The binder covers a patch of a DUF473 domain-containing protein from Methanococcaceae that is made mostly of strands, with the start of the chain and a short polar loop alongside.

Target sequence: MKALALTGVGPYAISEIVKNHVKTLSLKNICNLLALESSNVGDFLFITNVSKEDVISGTEGLIVQVKNISINNQNGYSRSCDEIESIVGKVQVELLGYASCSNVVETGLMDPSVVILKAKSVYEL

Starting nanobody: QVQLVESGGGLVQAGGSLRLSCAASGFSISDYNMAWYRQAPGKEREWVAAISDDGVIIKYADSVKGRFTISRDNAKNTVYLQMNSLKPEDTAVYYCYVLVEENYWGQGTQVTVSA

Predicted starting complex, target first:
Amino acid sequence: MKALALTGVGPYAISEIVKNHVKTLSLKNICNLLALESSNVGDFLFITNVSKEDVISGTEGLIVQVKNISINNQNGYSRSCDEIESIVGKVQVELLGYASCSNVVETGLMDPSVVILKAKSVYEL
Amino acid sequence: QVQLVESGGGLVQAGGSLRLSCAASGFSISDYNMAWYRQAPGKEREWVAAISDDGVIIKYADSVKGRFTISRDNAKNTVYLQMNSLKPEDTAVYYCYVLVEENYWGQGTQVTVSA
């Protein structure tokens, strides 16, 4: 199963997804923001605490479904460089199950992370 | 040239059924997660159903759960949406979509459900 990956997600946030099955993540990492830019409500995502450069075959994580996305670019001020660092992507996810990475699809420098997954367990509909 | 072509839309009375088809060309759907979206006039496009490449993960929007069934036939390179117990609020243009890498959308097929 091919999916976009959210990488470097904190262990506490992951534990909250496992516990509550639904959570909204706040993401500022450029690679994760690119993944959100390429995602729609309904898409499947892989979530791991492992950083992008360390994702390999056997890396474990969550399969989730996107329930909501918003990317907030503060005010679009063209004359203030400090506004650039305030880009926050928010994604509401619902836990679908657990997977391991079987392969990482090499993408360009400015492309989101793409992984090939082997599902370990999947919740019913 | 990657193409998704939806068909099977039309006018139907409430409580009726339709089966939508999404024929893919220029690539094999066997390697991709596939989904259906819909857009009613003046509203944002909304997700309806999704199916993983191996068919293990199938999910529906709450508004269609129990009424719609997504399926795939990899041999025919086609994804289906069986729509039963149709309601006027299901009236929309229905789009097929490939979930990963490229934003490939079909041109859409109109579904109109009359009271």

Numbering runs sequentially along each chain, without an antibody scheme. All structures and binding outcomes here are computed, not measured. Each round alters the running best, and its replacements carry forward only if predicted binding improves.

## Round 1: Asp53

Does D53E sacrifice predicted binding strength? Yes, it falls sharply. The binder's Asp53, in CDR2, rests against target Met1, and with glutamate no reliable pose emerges. The charge is the same, so the extra length may be the trouble.

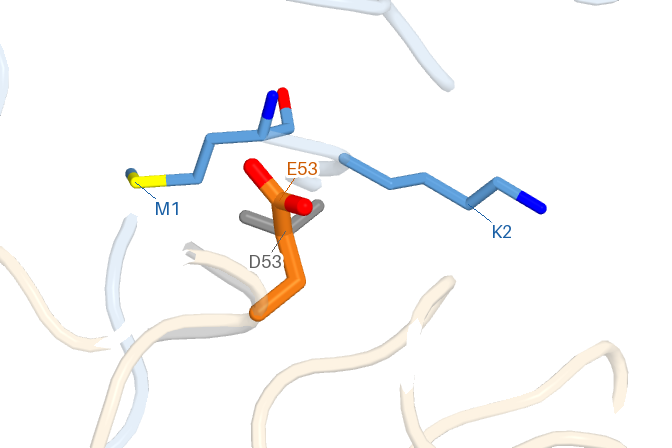
D53E, overlaid on the earlier pose near target Met1 and Lys2, with the old side chain gray, the new one orange and target residues blue. Each close-up shows one of several predicted models, with close polar atoms joined by dashes; a bond that most other predictions lack is treated as absent in the text.

## Round 2: Asp53 and Glu101

Would D53N/E101S be expected to raise or lower binding? Lower it, most likely. The binder's Asp53 touches target Met1, while its CDR3 Glu101 only grazes target Val105 and Val114. Two negative charges go and the pose becomes uncertain, but neither replacement can be blamed alone.

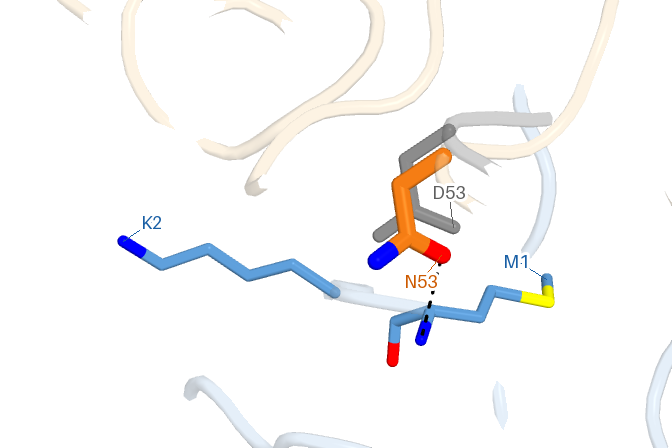
D53N beside target Met1 and Lys2.

## Round 3: Tyr97

After Y97L, does the binder attach better? No, it is predicted to attach less well. Its CDR3 Tyr97 hydrogen-bonds to target Asn40. Leucine's side chain cannot do that, which may explain the uncertain pose.

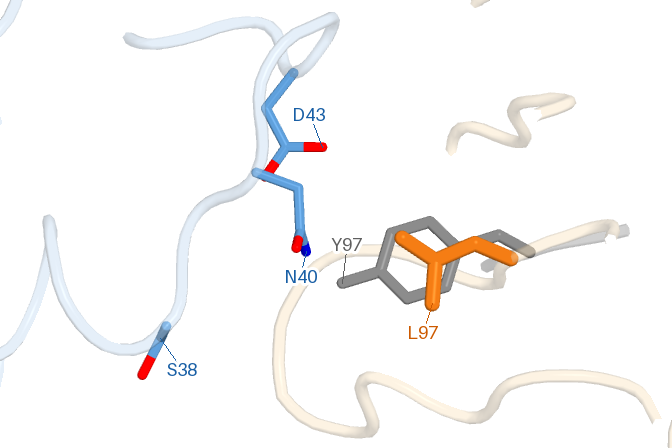
Y97L with target Ser38, Asn40 and Asp43.

## Round 4: Asn103

Does N103Q cost predicted binding strength? No, it improves, and the replacement stays. The binder's CDR3 Asn103 only brushes target Ser38 and Asn40. Glutamine, one carbon longer, seems to have the reach needed, and hydrogen-bonds to the Ser38 backbone. The binder's Tyr97 also now packs against Asn40.

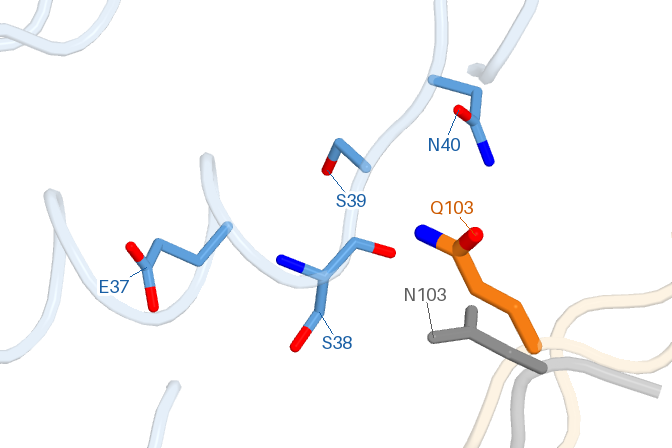
N103Q beside target Glu37, Ser38, Ser39 and Asn40.

## Round 5: Ile57

Relative to the running best, now carrying Gln103, is I57P predicted to raise or lower binding? Lower it greatly, most likely. The binder's CDR2 Ile57 nestles among target Met1, Phe44, Ile63 and Val122. Proline gives no dependable pose, perhaps because it covers less of this oily patch and constrains the backbone.

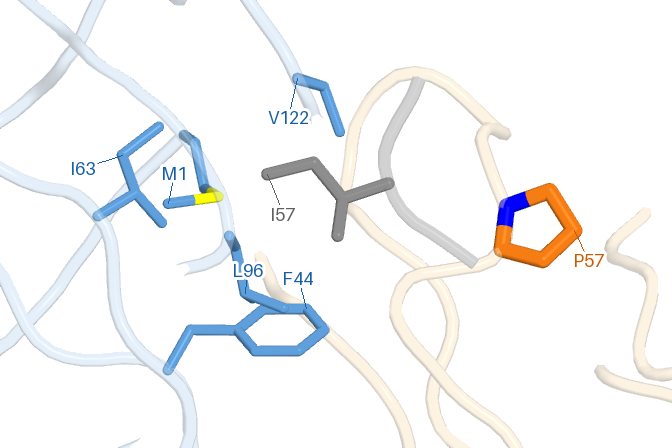
I57P, overlaid on the earlier pose near target Met1, Phe44, Ile63 and Val122.

## Round 6: Tyr97

Does the binder attach better with Y97R? No, far less well in the model. Its Tyr97 now lies against target Asn40 and hydrogen-bonds to target Asp43. Arginine could in principle pair with that aspartate, yet no convincing complex forms, suggesting that opposite charge cannot replace the ring's fit.

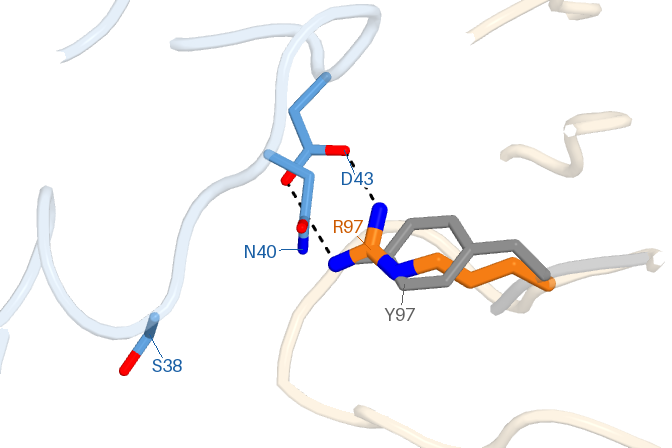
Y97R near target Ser38, Asn40 and Asp43.

## Round 7: Lys59

Is strength sacrificed by K59E? Yes, the predicted loss is large. The binder's CDR2 Lys59 lies across target Phe44, Gln65 and Leu96, while glutamate keeps only Leu96. The shorter chain covers less, and its negative charge may sit badly near target Glu94.

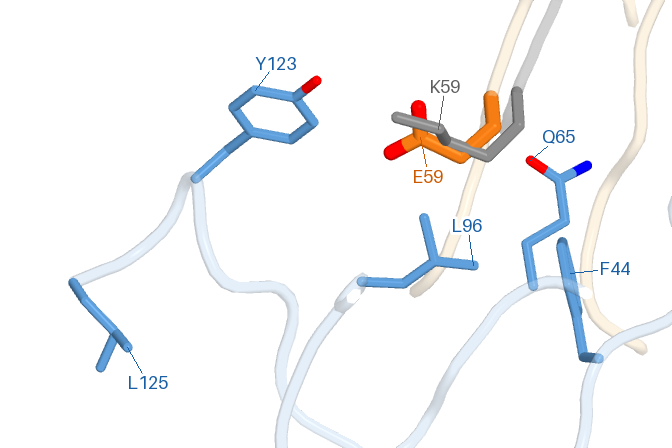
K59E with target Phe44, Gln65 and Leu96.

## Round 8: Ser52 and Tyr97

Which way would S52N/Y97E be expected to move binding? Steeply down. The binder's CDR2 Ser52 touches target Met1 and Phe44, and its Tyr97 bonds to target Asp43. Asparagine might crowd the first site and glutamate might be repelled at the second, but the unresolved pose cannot separate them.

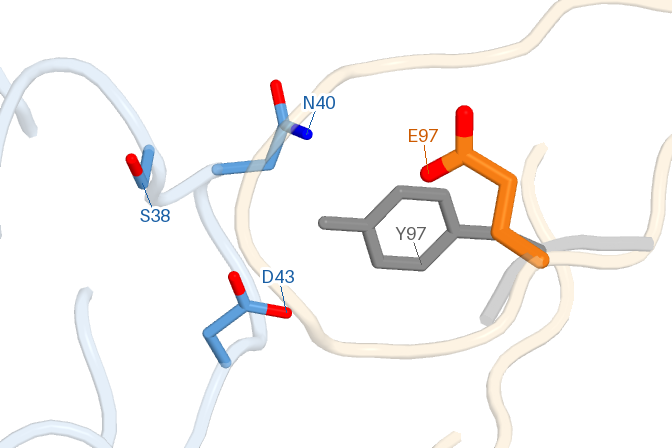
Y97E, overlaid on the earlier pose near target Ser38, Asn40 and Asp43.

## Round 9: Asn33 and Gln103

Does N33S/Q103L help the binder attach? No, predicted attachment is much poorer, with no settled pose. Its CDR1 Asn33 touches target Phe44 and bonds to the backbone of target Lys2, and its Gln103 bonds to that of target Ser38. Serine is shorter and leucine nonpolar, so either could be responsible.

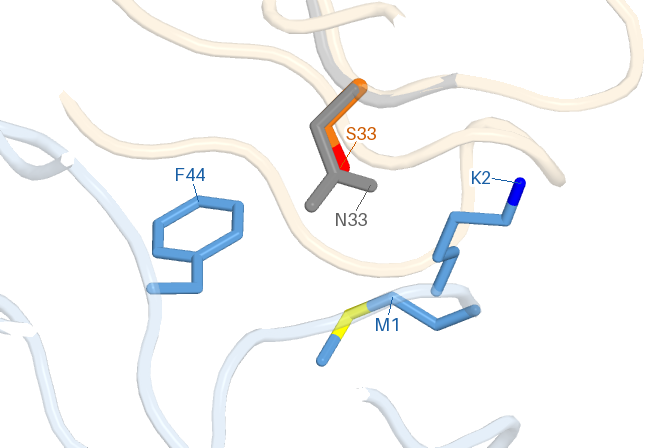
N33S, overlaid on the earlier pose near target Met1, Lys2 and Phe44.

## Round 10: Tyr97

Does Y97H give up predicted binding strength? Yes, a great deal, and the pose is unreliable. Histidine is aromatic and polar, but probably too short to both meet target Asn40 and bond to target Asp43 as the binder's tyrosine does.

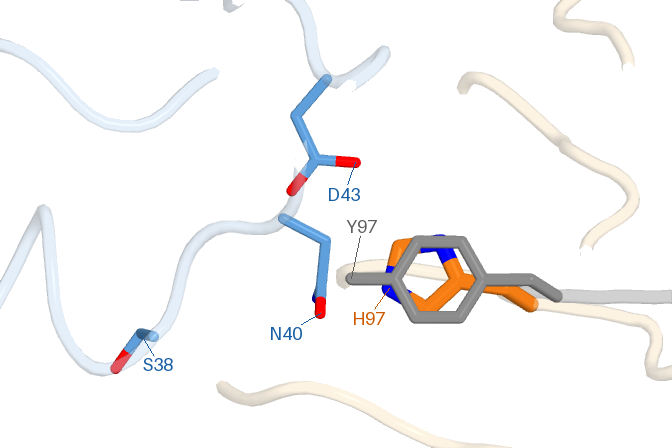
Y97H beside target Ser38, Asn40 and Asp43.

## Round 11: Tyr32 and Ser52

Would Y32W/S52R be expected to raise or lower binding? Lower it, by a lot. The binder's CDR1 Tyr32 packs against and hydrogen-bonds to target Lys2, while its Ser52 adjoins target Met1 and Phe44. Both replacements add bulk, and either might explain why no clear pose appears.

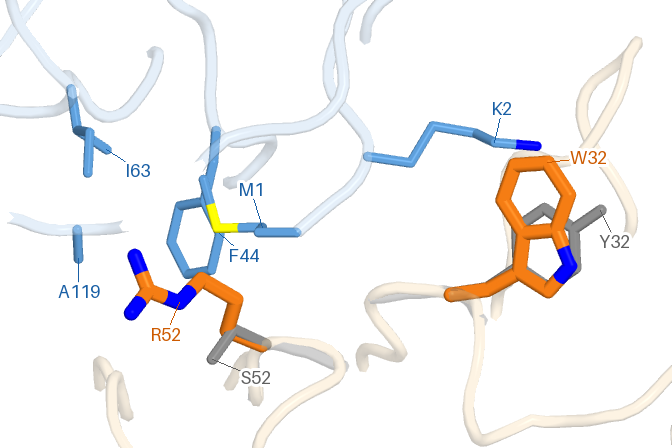
Y32W/S52R, overlaid on the earlier pose near target Met1, Lys2 and Phe44.

## Round 12: Ile57

Is attachment better after I57A? No, it is predicted to be far weaker, with the binder's placement uncertain. Alanine spares the backbone proline's constraints but offers little to target Met1, Phe44, Ile63 and Val122. Both results suggest that this patch needs nonpolar bulk.

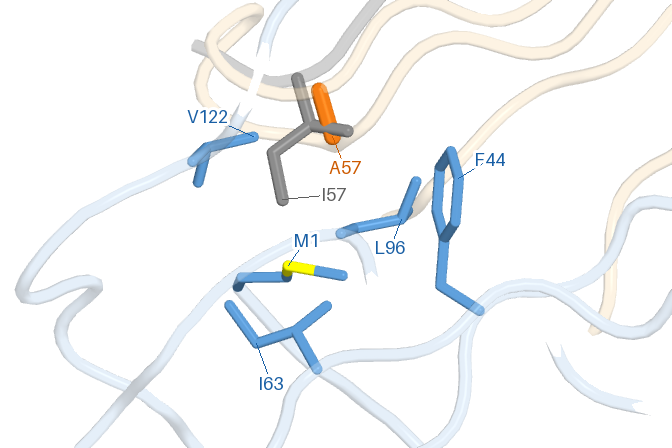
I57A among target Met1, Phe44, Ile63 and Val122.

## Round 13: Ser52

Does S52R alone sacrifice strength? Yes, computed strength drops heavily, and no trustworthy pose remains. A long, charged arginine probably cannot fit where the binder's serine meets target Met1 and Phe44. It could account for round 11 by itself, leaving Y32W's effect unknown.

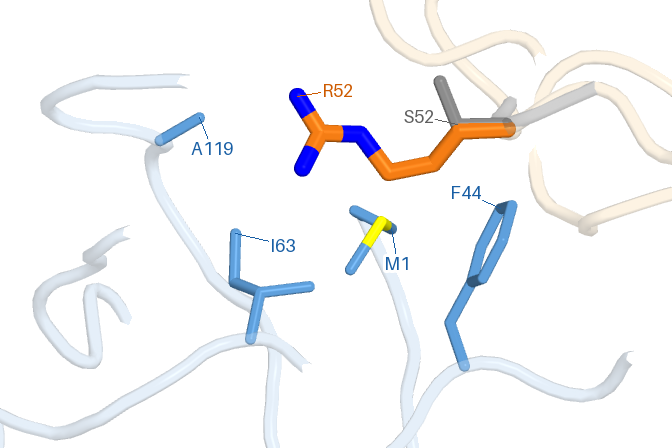
S52R, overlaid on the earlier pose near target Met1, Phe44, Ile63 and Ala119.

## Round 14: Val56 and Leu99

Is V56G/L99H predicted to raise or lower binding? Raise it, most likely, so both carry forward. Binder position 56, in CDR2, skims target Val122 either way. In CDR3, His99 keeps leucine's packing against target Leu4 and Ser38 and adds hydrogen bonds to the Ser38 backbone and target Asp43. The binder's Lys59 also gains a salt bridge to target Glu94. Histidine looks the likelier cause, though this round cannot isolate it.

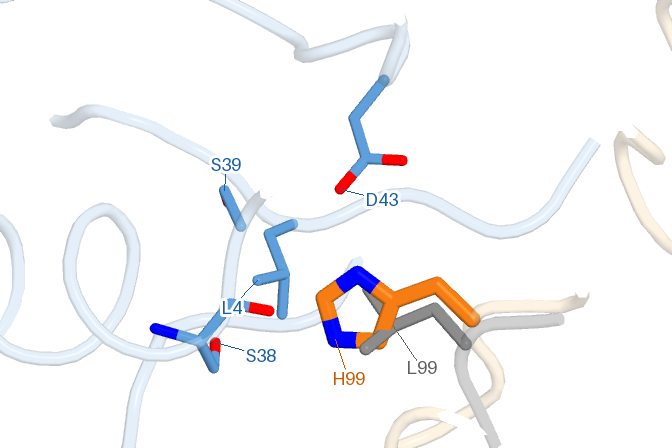
L99H with target Leu4, Ser38, Ser39 and Asp43.

## Round 15: Ile51

Does the binder attach better with I51L? No, much less well by prediction. Its CDR2 Ile51 hardly touches target Phe44, and leucine makes no consistent contact. Elsewhere, binder Asp53 and Ile57 gain contacts, but binder Asn33 leaves target Met1 and His99 loses its bond to target Asp43. The effect seems indirect, perhaps through shifted loops.

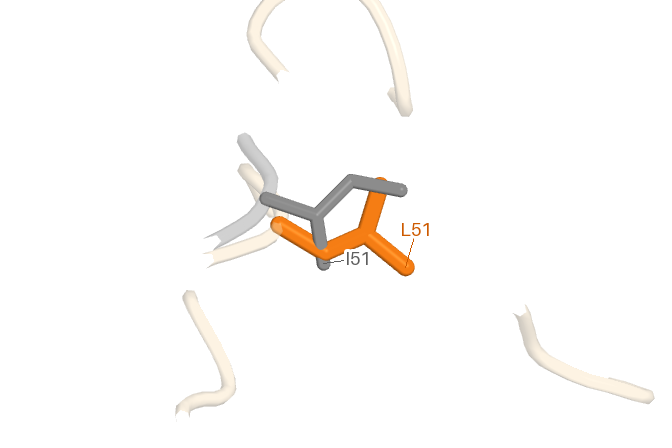
I51L, with no target residue close enough to draw.

## Round 16: Asn33

Does N33V cost strength? No, predicted strength rises, and valine is kept. Both side chains at this CDR1 position touch target Met1 and Phe44, but nonpolar valine plausibly suits those oily neighbors better. The binder's His99 also gains packing against target Ser39 and Asp43, and its Val100 against target Lys2.

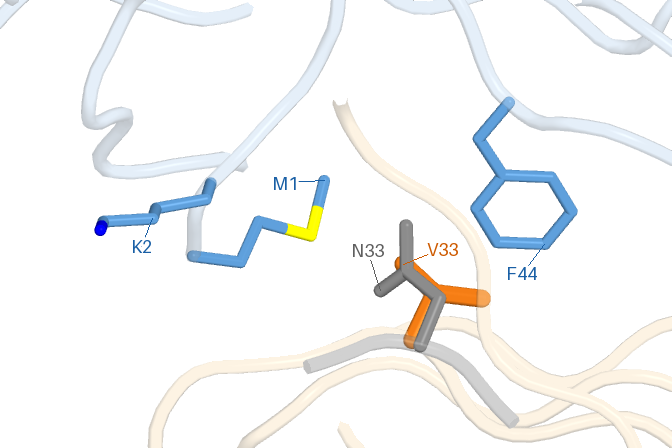
N33V beside target Met1, Lys2 and Phe44.

## Round 17: Ala50

Relative to the running best, would A50L be expected to raise or lower binding? Lower it severely, most likely. The binder's CDR2 Ala50 already meets target Phe44. Leucine yields no credible pose, which suggests there is no room for more, even of a nonpolar side chain.

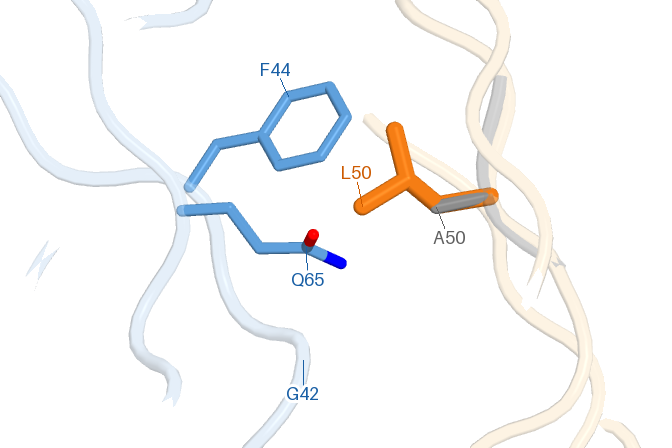
A50L, overlaid on the earlier pose near target Gly42, Phe44 and Gln65.

## Round 18: His99

After H99L, does the binder attach better? No, modelled attachment is far worse, and the pose is in doubt. Leucine cannot make the binder histidine's hydrogen bonds to target Asp43 and the Ser38 backbone. Because binder Gly56 stays put, this reversal shows that histidine itself matters to the prediction.

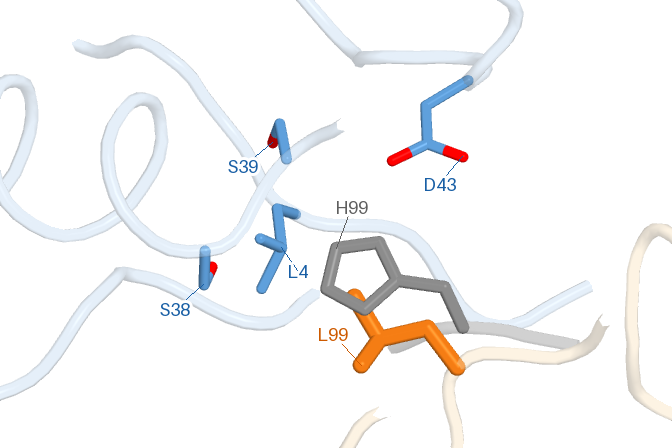
H99L, overlaid on the earlier pose near target Leu4, Ser38, Ser39 and Asp43.

## Round 19: Ser52 and Asp53

Does S52L/D53Y sacrifice strength? Yes, the predicted drop is large. Binder Leu52 presses on target Met1 and Phe44, which serine now only grazes, while binder Tyr53 touches Met1 without aspartate's bond to its backbone. The binder also loses Ile57's contact with Phe44 and Lys59's salt bridge to target Glu94. Together, the larger residues may displace CDR2.

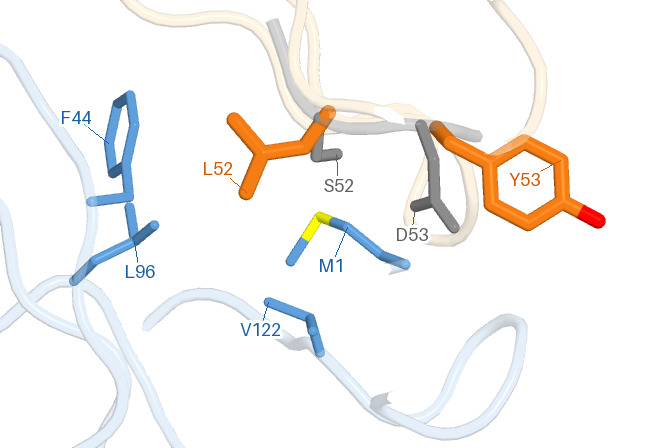
S52L/D53Y with target Met1, Phe44, Leu96 and Val122.

## What this target wants

The best design carries N33V/V56G/L99H/N103Q. It is predicted to bind far better than the starting nanobody, with a confidently modelled interface.

Final sequence: QVQLVESGGGLVQAGGSLRLSCAASGFSISDYVMAWYRQAPGKEREWVAAISDDGGIIKYADSVKGRFTISRDNAKNTVYLQMNSLKPEDTAVYYCYVHVEEQYWGQGTQVTVSA

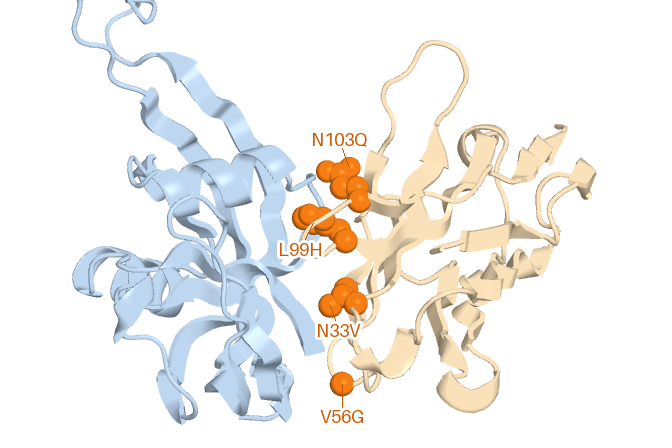
The whole final complex, with the target pale blue, the binder pale orange and side chains that differ from the start as orange spheres.

Around target Met1 and Phe44, the predictions favor closely fitted nonpolar side chains on the binder: valine at 33, a small alanine at 50 and the bulk of isoleucine at 57. Beside them, they favor keeping Ile51, a small Ser52, and Asp53, which bonds to the target's Met1 backbone.

From target Ser38 to Asp43, they favor hydrogen-bonding side chains with the right reach: the binder's Tyr97 and His99 for Asp43, and its His99 and Gln103 for the Ser38 backbone. Binder Lys59 supplies a positive partner for target Glu94. The binder's framework Tyr37 and Trp47 also contact the target, but were never varied.

The predictions argue against adding bulk at binder positions 50, 52 and 53, shrinking Ile57, reversing the charge at 59, or trading away the polar rings at 97 and 99.